The target is large ribosomal subunit protein bL21.

Target sequence: MSYAIVQISGKQYKVSEGDKITVARLEAEEGETVKITDVLLASNGTDVKIGEPLVAGAEVSIRITEHNRAPKIRVAKFKSKSKYRKVNGHKQLQTLVEVIKIKA

Starting nanobody, numbered sequentially like the target: QVQLVESGGGLVQAGGSLRLSCAASGYTDSIIIMGWYRQAPGKERELVAGISIGVDVIYYADSVKGRFTISRDNAKNTVYLQMNSLKPEDTAVYYCAATSAENIRYQYWGQGTQVTVSS

Structure prediction before any mutation:
Amino acid sequence: MSYAIVQISGKQYKVSEGDKITVARLEAEEGETVKITDVLLASNGTDVKIGEPLVAGAEVSIRITEHNRAPKIRVAKFKSKSKYRKVNGHKQLQTLVEVIKIKA
Amino acid sequence: QVQLVESGGGLVQAGGSLRLSCAASGYTDSIIIMGWYRQAPGKERELVAGISIGVDVIYYADSVKGRFTISRDNAKNTVYLQMNSLKPEDTAVYYCAATSAENIRYQYWGQGTQVTVSS
């Protein structure tokens, strides 16, 4: 089974075609296909290529499916609506992508 | 920001074994790939073996498959190359290299350790 290890926004992901993964926010628009050339390692299921430091000629195509999805957090342990404090949290900017093709 | 120090080279008879070590120091938390290269006199440097960190994926050059084994000690940030059934053509300076997530377009290199295999 083919897979690759890629770096996206400073983080490494092991990916296979058809995978749906959440990464740090990307600038590309929803529906857009982005080619990732920062391929650290690639396999076609039998042979492995390790980057020196990157695998030359390799790329992974991803399709942007959704931006800025943050999970909702329910505060269900309190039944009163009359008292709550502002939650001082950081919204993490996220991008959901689908791995379309691995060219090794 | 990453320093690599090789050790374990030396003189050995054909058919013998050596174990090389590569200790990483400095900013090692971001190291994602380590590998061994060698350069014989008059030849270009070639990749011998490599290992990814965090995912157990290993590469060997065809010339060393079945004879050499790369491994890693997570606790010591150290990568080893066990070299068995050594041949005179394995004679070379062996270098450790590492790739960091901080700059994936750059490889850090050690100073090298000499391996000499006599017939």

All structures and mutation effects described here are computed predictions, not measurements.

The first mutant, I32D, is predicted to have far lower affinity than the starting design. The binder's I32, in CDR1, rests against the target's Q12 and L40, and with aspartate there the model finds no reliable binding arrangement. A charged group is probably a poor replacement for a hydrocarbon side chain beside a leucine.

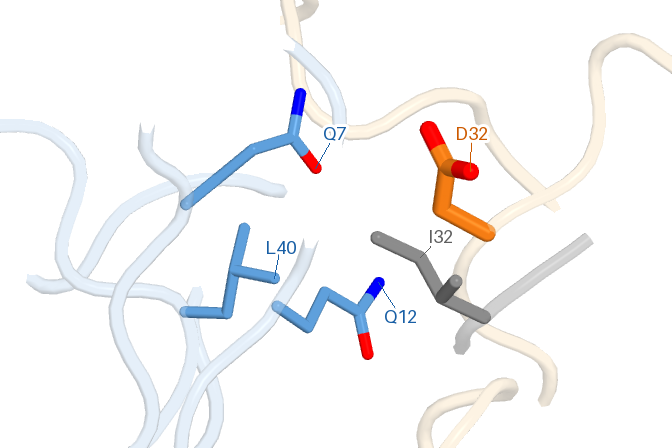
I32D beside the target's Q7, Q12 and L40, with the old side chain gray, the new one orange and target residues blue. Throughout, dashed lines are the polar contacts of just the one model drawn; the discussion ignores those that don't recur across predictions.

Per the model, I104S probably lowers affinity. The binder's I104, in CDR3, lies against the target's Q7, D38, L40 and L54, whereas the serine mutant cannot be placed with confidence. Small, polar serine likely leaves this partly hydrophobic patch uncovered.

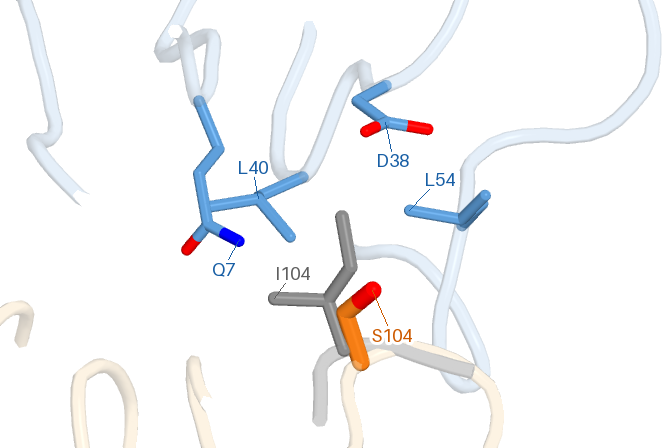
I104S with the target's Q7, D38, L40 and L54.

With I32L, the binder is expected to bind more tightly. Leucine keeps isoleucine's contacts with the target's Q12 and L40. Elsewhere, the binder's Y37 gains a hydrogen bond to the target's E52, while its A101 loses a backbone hydrogen bond to the target's Q7. Moving the side-chain branch outward may let the binder settle differently while keeping the position nonpolar. I32L becomes the running best.

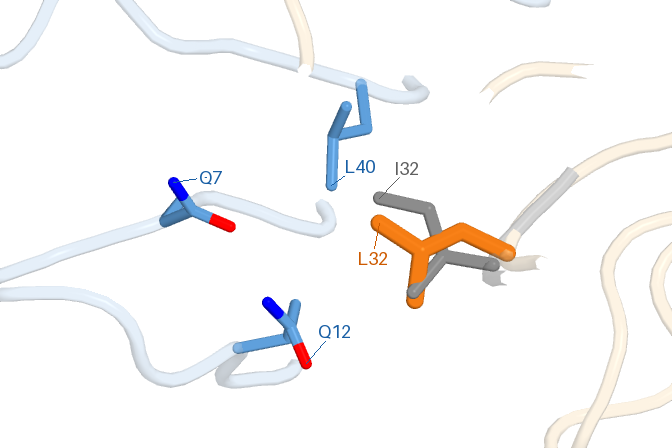
I32L with the target's Q7, Q12 and L40.

Set against the running best, T99L shows far inferior predicted binding. The binder's T99, in CDR3, only grazes the target's L40 and P53, and leucine leaves the complex uncertain. A light contact need not mean spare room, and the larger side chain may crowd the interface.

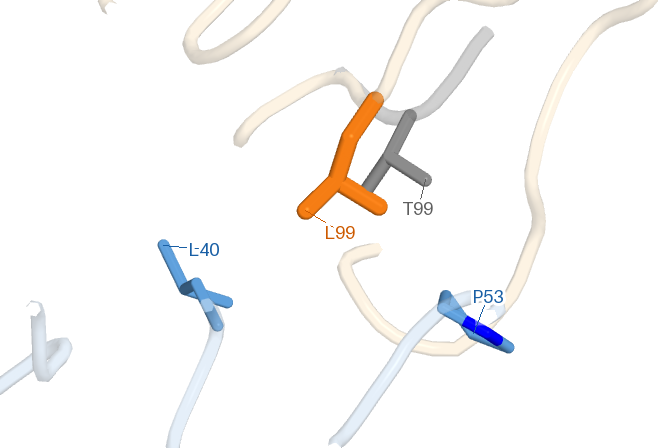
T99L with the target's L40 and P53.

For S52F, the model's verdict is an equivalent binder. The binder's S52, in CDR2, just brushes the target's L41, whereas phenylalanine reaches I5, Q12, L40, L41 and I50, a largely hydrophobic surface suited to a ring. The binder's G54 and V55 gain backbone hydrogen bonds to the target's Q12, and its L47 meets the target's I50. However, the binder's L32 loses the target's Q12 and L40, and its I33 loses the target's I50. Gains and losses appear to cancel, and the running best stays I32L.

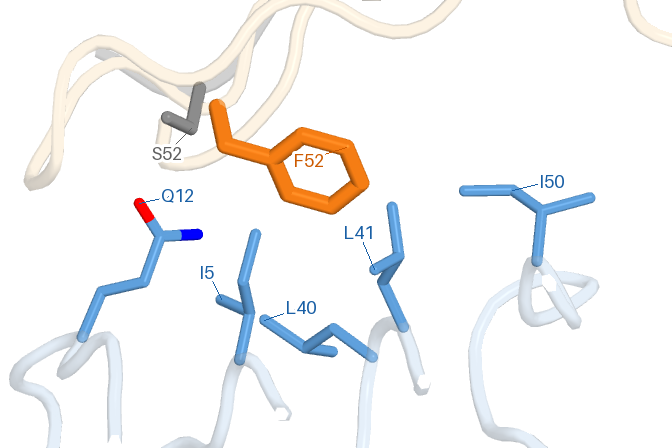
S52F with the target's I5, Q12, L40, L41 and I50, the old binder laid onto the new pose.

The predicted effect of I33R+R105Y on binding is a large reduction. In the running best, the binder's I33, in CDR1, lies against the target's L40 and I50, and its R105, in CDR3, forms a salt bridge with the target's D38. The mutant has no dependable docked structure. It puts a charge at a hydrophobic contact and removes an ion pair, so either mutation, or both, could be responsible.

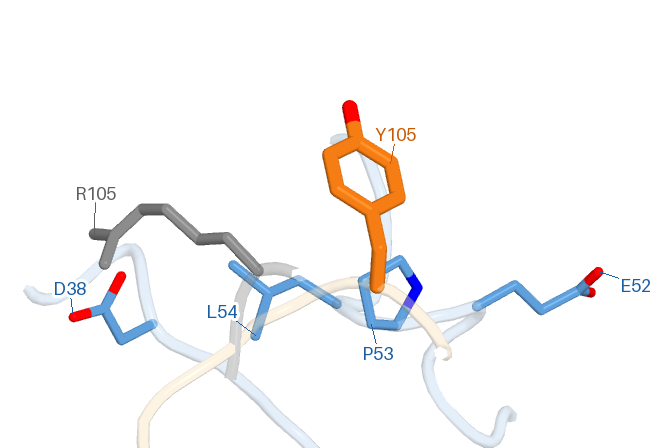
R105Y with the target's D38, E52, P53 and L54, the mutant laid onto the earlier pose.

The A101S mutant's modelled affinity is higher than that of the running best. At this CDR3 position, alanine and serine both make only glancing contact with the target's Q7 and Q12. A hydroxyl is plausible near glutamines, but no new hydrogen bond appears, so the contacts do not explain the gain. The running best is now I32L+A101S.

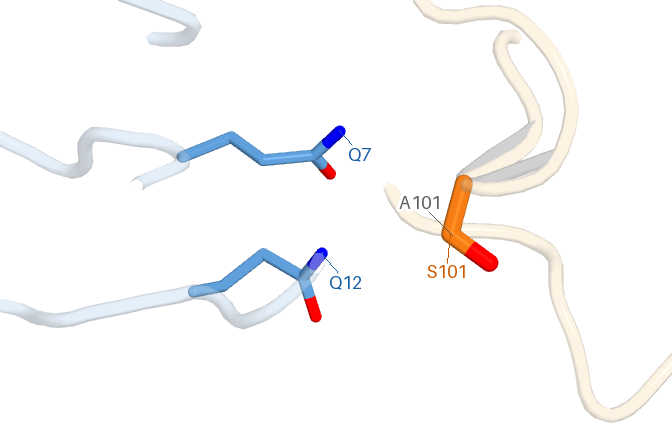
A101S with the target's Q7 and Q12.

According to the model, G50E+S101V probably lowers affinity sharply. The binder's G50, in CDR2, only skims the target's I50, as its S101 does the target's Q7 and Q12, and the mutant finds no convincing placement. Glutamate adds bulk and charge near a hydrophobic residue, while valine swaps a hydroxyl for a nonpolar branched shape. Their effects cannot be separated.

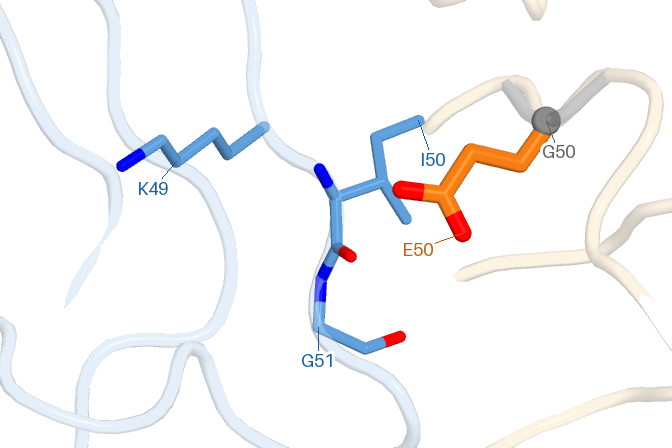
G50E with the target's K49, I50 and G51, the mutant laid onto the earlier pose.

With S52N+I58K, the binder is expected to bind less tightly. In CDR2, the binder's S52 lightly touches the target's I5, L41 and I50; asparagine instead leans on I5 and hydrogen-bonds to Q12. The binder's I58 grazes the target's V48, while lysine makes no lasting contact. The binder's L32 and I53 gain backbone hydrogen bonds to the target's Q12, and L32 also meets Q7. Yet the binder's L32, I33 and Y37 lose their respective links to the target's L40, I50 and E52. The new polar contacts seem not to repay these losses, though neither mutation can be singled out.

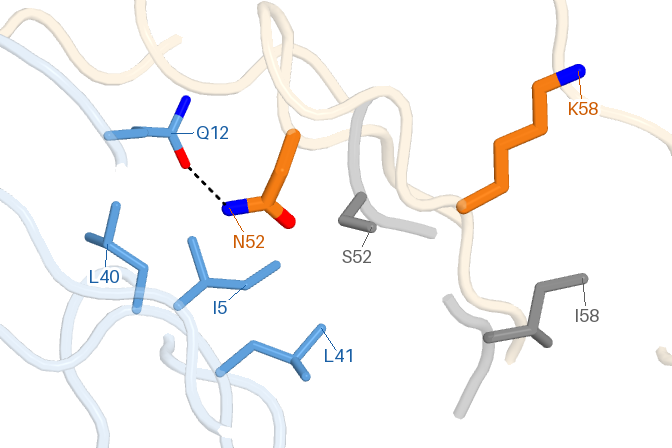
S52N+I58K with the target's I5, Q12, L40 and L41.

Compared with the running best, Q107Y is computed to be far inferior at binding. The binder's Q107, in CDR3, sits against the target's loop residues E52 and P53, and tyrosine leaves the model unsure how the proteins meet. A rigid ring may not fit where flexible glutamine does.

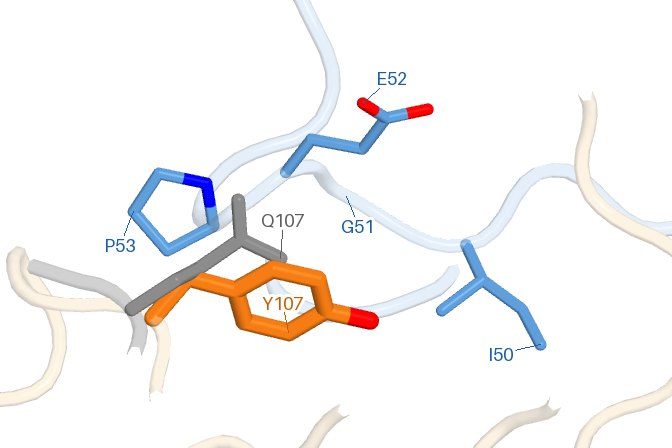
Q107Y with the target's I50, G51, E52 and P53.

For Y59F, the prediction is a severely impaired binder. The binder's Y59, in CDR2, covers the target's V48 and I50, and the phenylalanine mutant yields no trustworthy complex. Only a hydroxyl is removed, and it makes no evident hydrogen bond to the target, so the contacts leave this loss unexplained.

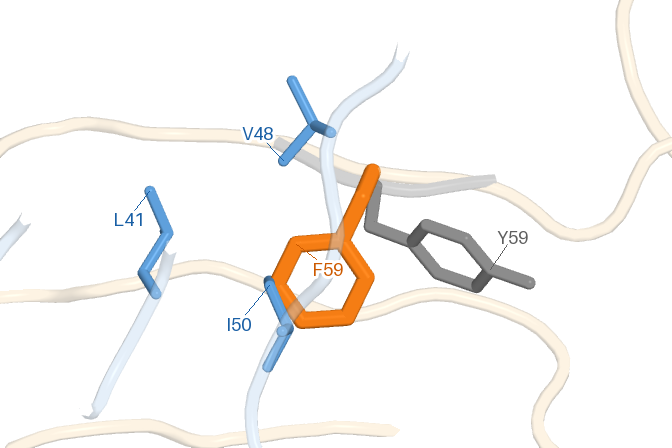
Y59F with the target's L41, V48 and I50, the mutant laid onto the earlier pose.

The modelled effect of I33M on binding is a steep reduction. Methionine keeps isoleucine's contact with the target's L40 but not with I50. The binder's V55 gains a backbone hydrogen bond to the target's Q12, and its V57 reaches the target's I5 and K14. Meanwhile, the binder's L32 loses the target's Q12, and its Y37 and L47 lose the target's E52. Hydrophobicity alone is evidently not enough; in this arrangement, isoleucine's branched shape may matter.

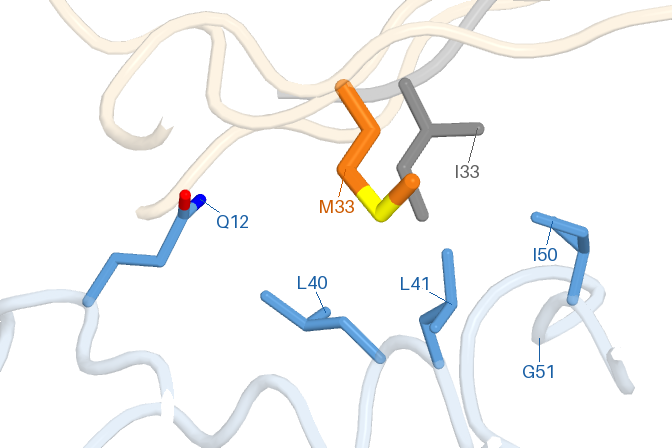
I33M with the target's Q12, L40, L41, I50 and G51.

The I58L+R105A mutant's predicted affinity is far below that of the running best. The binder's I58 has only a faint contact with the target's V48, but its R105 pairs with the target's D38 and lies along L54. No reliable complex emerges for the mutant. Losing the salt bridge is a plausible cause, shared with I33R+R105Y, but neither mutant isolates it.

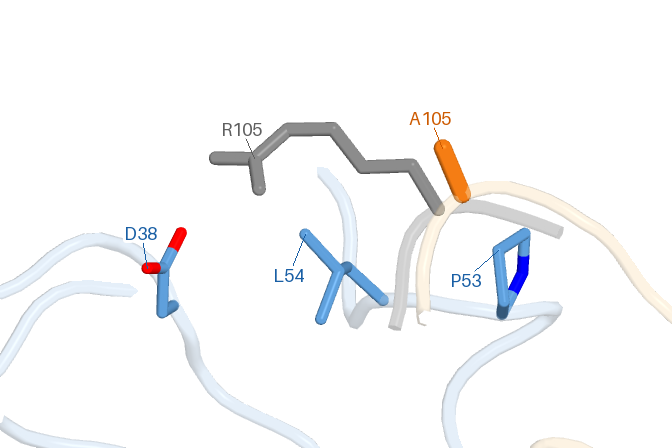
R105A with the target's D38, P53 and L54, the mutant laid onto the earlier pose.

Per the model, I33R probably reduces affinity greatly. Where the binder's isoleucine touches the target's L40 and I50, arginine gives no settled binding mode. With the rest of the binder unchanged, its long, charged side chain seems unable to find a place by these nonpolar residues. This mutation could therefore account for the I33R+R105Y result by itself.

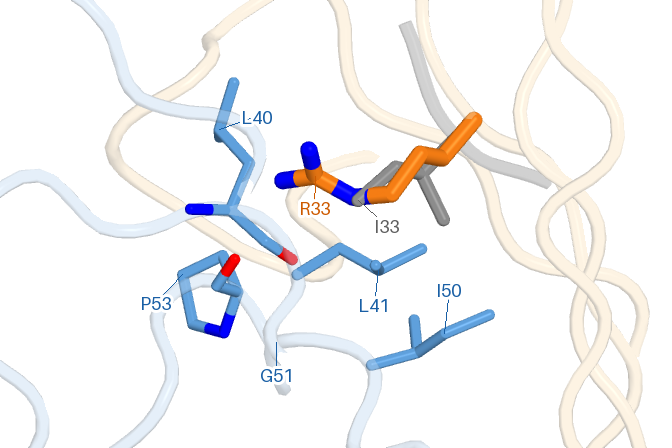
I33R with the target's L40, L41, I50, G51 and P53, the mutant laid onto the earlier pose.

With S52V, the binder is expected to hold the target less tightly. Valine firms up serine's light contacts with the target's L41 and I50. The binder's T99 also presses on the target's P53, and its S101 gains a backbone hydrogen bond to the target's Q7. However, the binder's V57 loses the target's Y3, and its Y59 loses the target's V48. As with S52F, better local packing appears to come at a cost to neighbouring contacts.

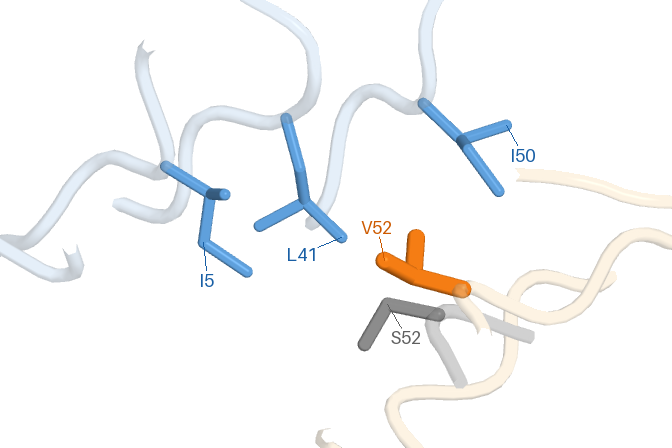
S52V with the target's I5, L41 and I50.

Set against the running best, Y59I has far poorer predicted binding. Isoleucine still touches the target's V48 and I50, but the binder's Y37 and L47 lose the target's E52, and its V57 loses the target's V48. Taken with Y59F, this suggests that the whole tyrosine helps position the binder in a way these nonpolar substitutes do not.

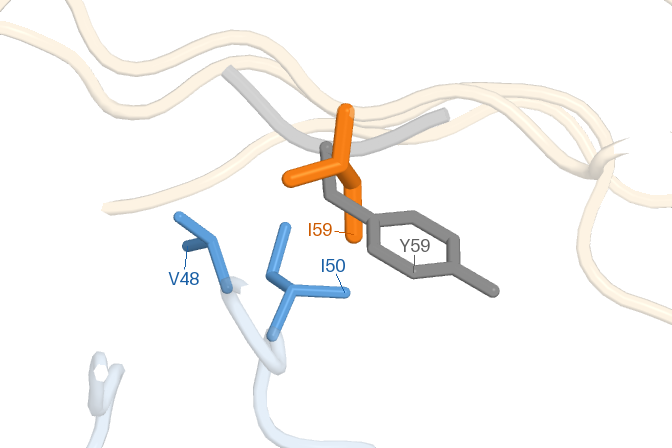
Y59I with the target's V48 and I50.

For I104T, the computed verdict is a much weaker binder. Isoleucine's contacts with the target's Q7, D38, L40 and L54 give way to an uncertain complex. Threonine keeps the branching but is smaller and more polar. Together with I104S, this points to a need for hydrophobic bulk here.

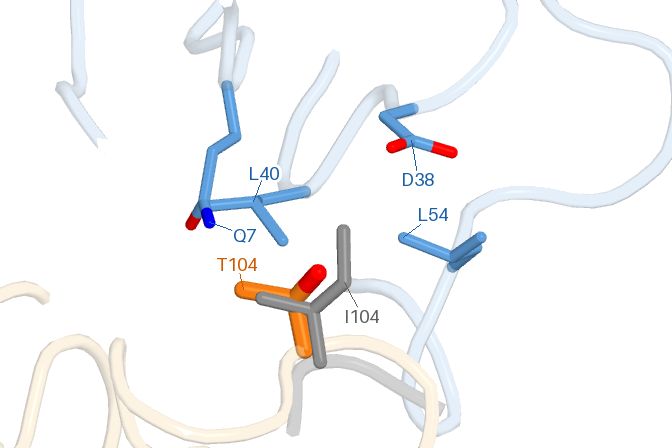
I104T with the target's Q7, D38, L40 and L54.

The predicted effect of I33R+S52F on binding is an improvement. The binder shifts on the target. Its R33 gives up isoleucine's contacts with the target's L40 and I50 and hydrogen-bonds to the backbone of the target's G51 and P53. Its F52 lies firmly against the target's I5, L40 and L41, where serine made only light contacts. The binder's V55 gains the target's Y13, and its V57 gains the target's I5 and K14, while its L32 loses the target's L40 and its Y37 loses the target's E52.

Alone, I33R is predicted to be very damaging, and S52F, tried before A101S was adopted, to be neutral. The two therefore seem to cooperate: phenylalanine may take over the hydrophobic patch, freeing arginine to reach the loop's backbone. Both are carried forward.

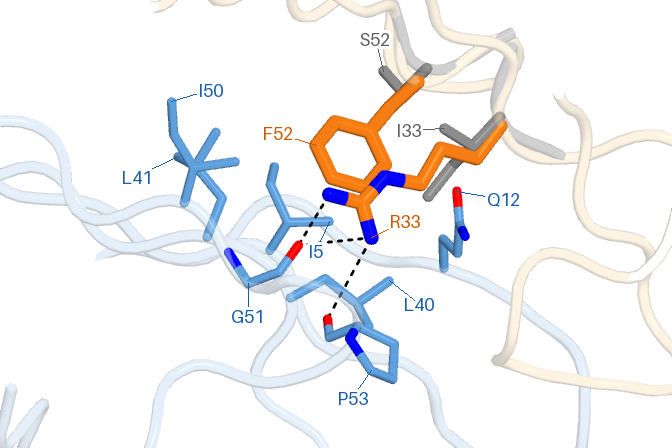
I33R+S52F with the target's I5, Q12, L40, L41, I50, G51 and P53, the old binder laid onto the new pose.

The best design overall is I32L+I33R+S52F+A101S, which has a confidently modelled interface and is predicted to bind far better than the starting design.

Final sequence: QVQLVESGGGLVQAGGSLRLSCAASGYTDSILRMGWYRQAPGKERELVAGIFIGVDVIYYADSVKGRFTISRDNAKNTVYLQMNSLKPEDTAVYYCAATSSENIRYQYWGQGTQVTVSS

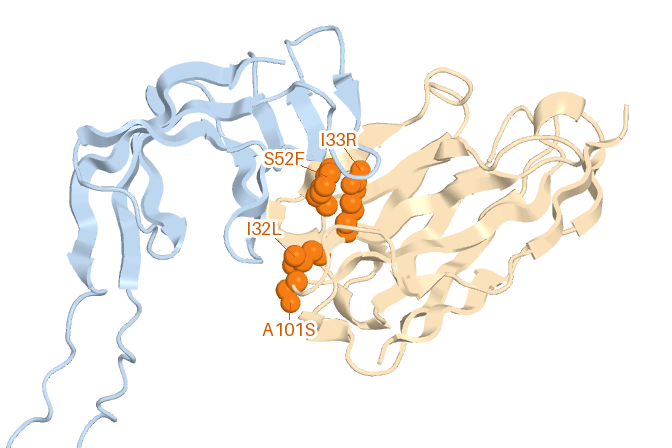
The final complex, with the target pale blue, the binder pale orange and the side chains that differ from the start as orange spheres.

The predictions favor a binder that covers the target's hydrophobic strand residues I5, L40, L41 and I50 and offers hydrogen-bond donors to the loop backbone at G51 and P53. On this nanobody, that means an aromatic F52 paired with R33. They favor hydrophobic bulk at binder position 104, against the target's Q7, D38, L40 and L54, and tyrosine at 59, against the target's L41 and I50. The binder's L32 rests on the target's Q12, and its small, polar S101 on the target's G10. Its nonpolar V55 and V57 cover the target's I5 and K14, and its framework L47 meets the target's I50.

The predictions disfavor aspartate at binder position 32, small polar residues at 104, phenylalanine or isoleucine at 59, and the bulkier residues tried at 99 and 107. They also disfavor methionine at 33, arginine there without F52, and valine at 52. The binder's G50 and R105 are safest left alone, although they were changed only alongside other mutations and R105's salt bridge is not among the main contacts of the final complex.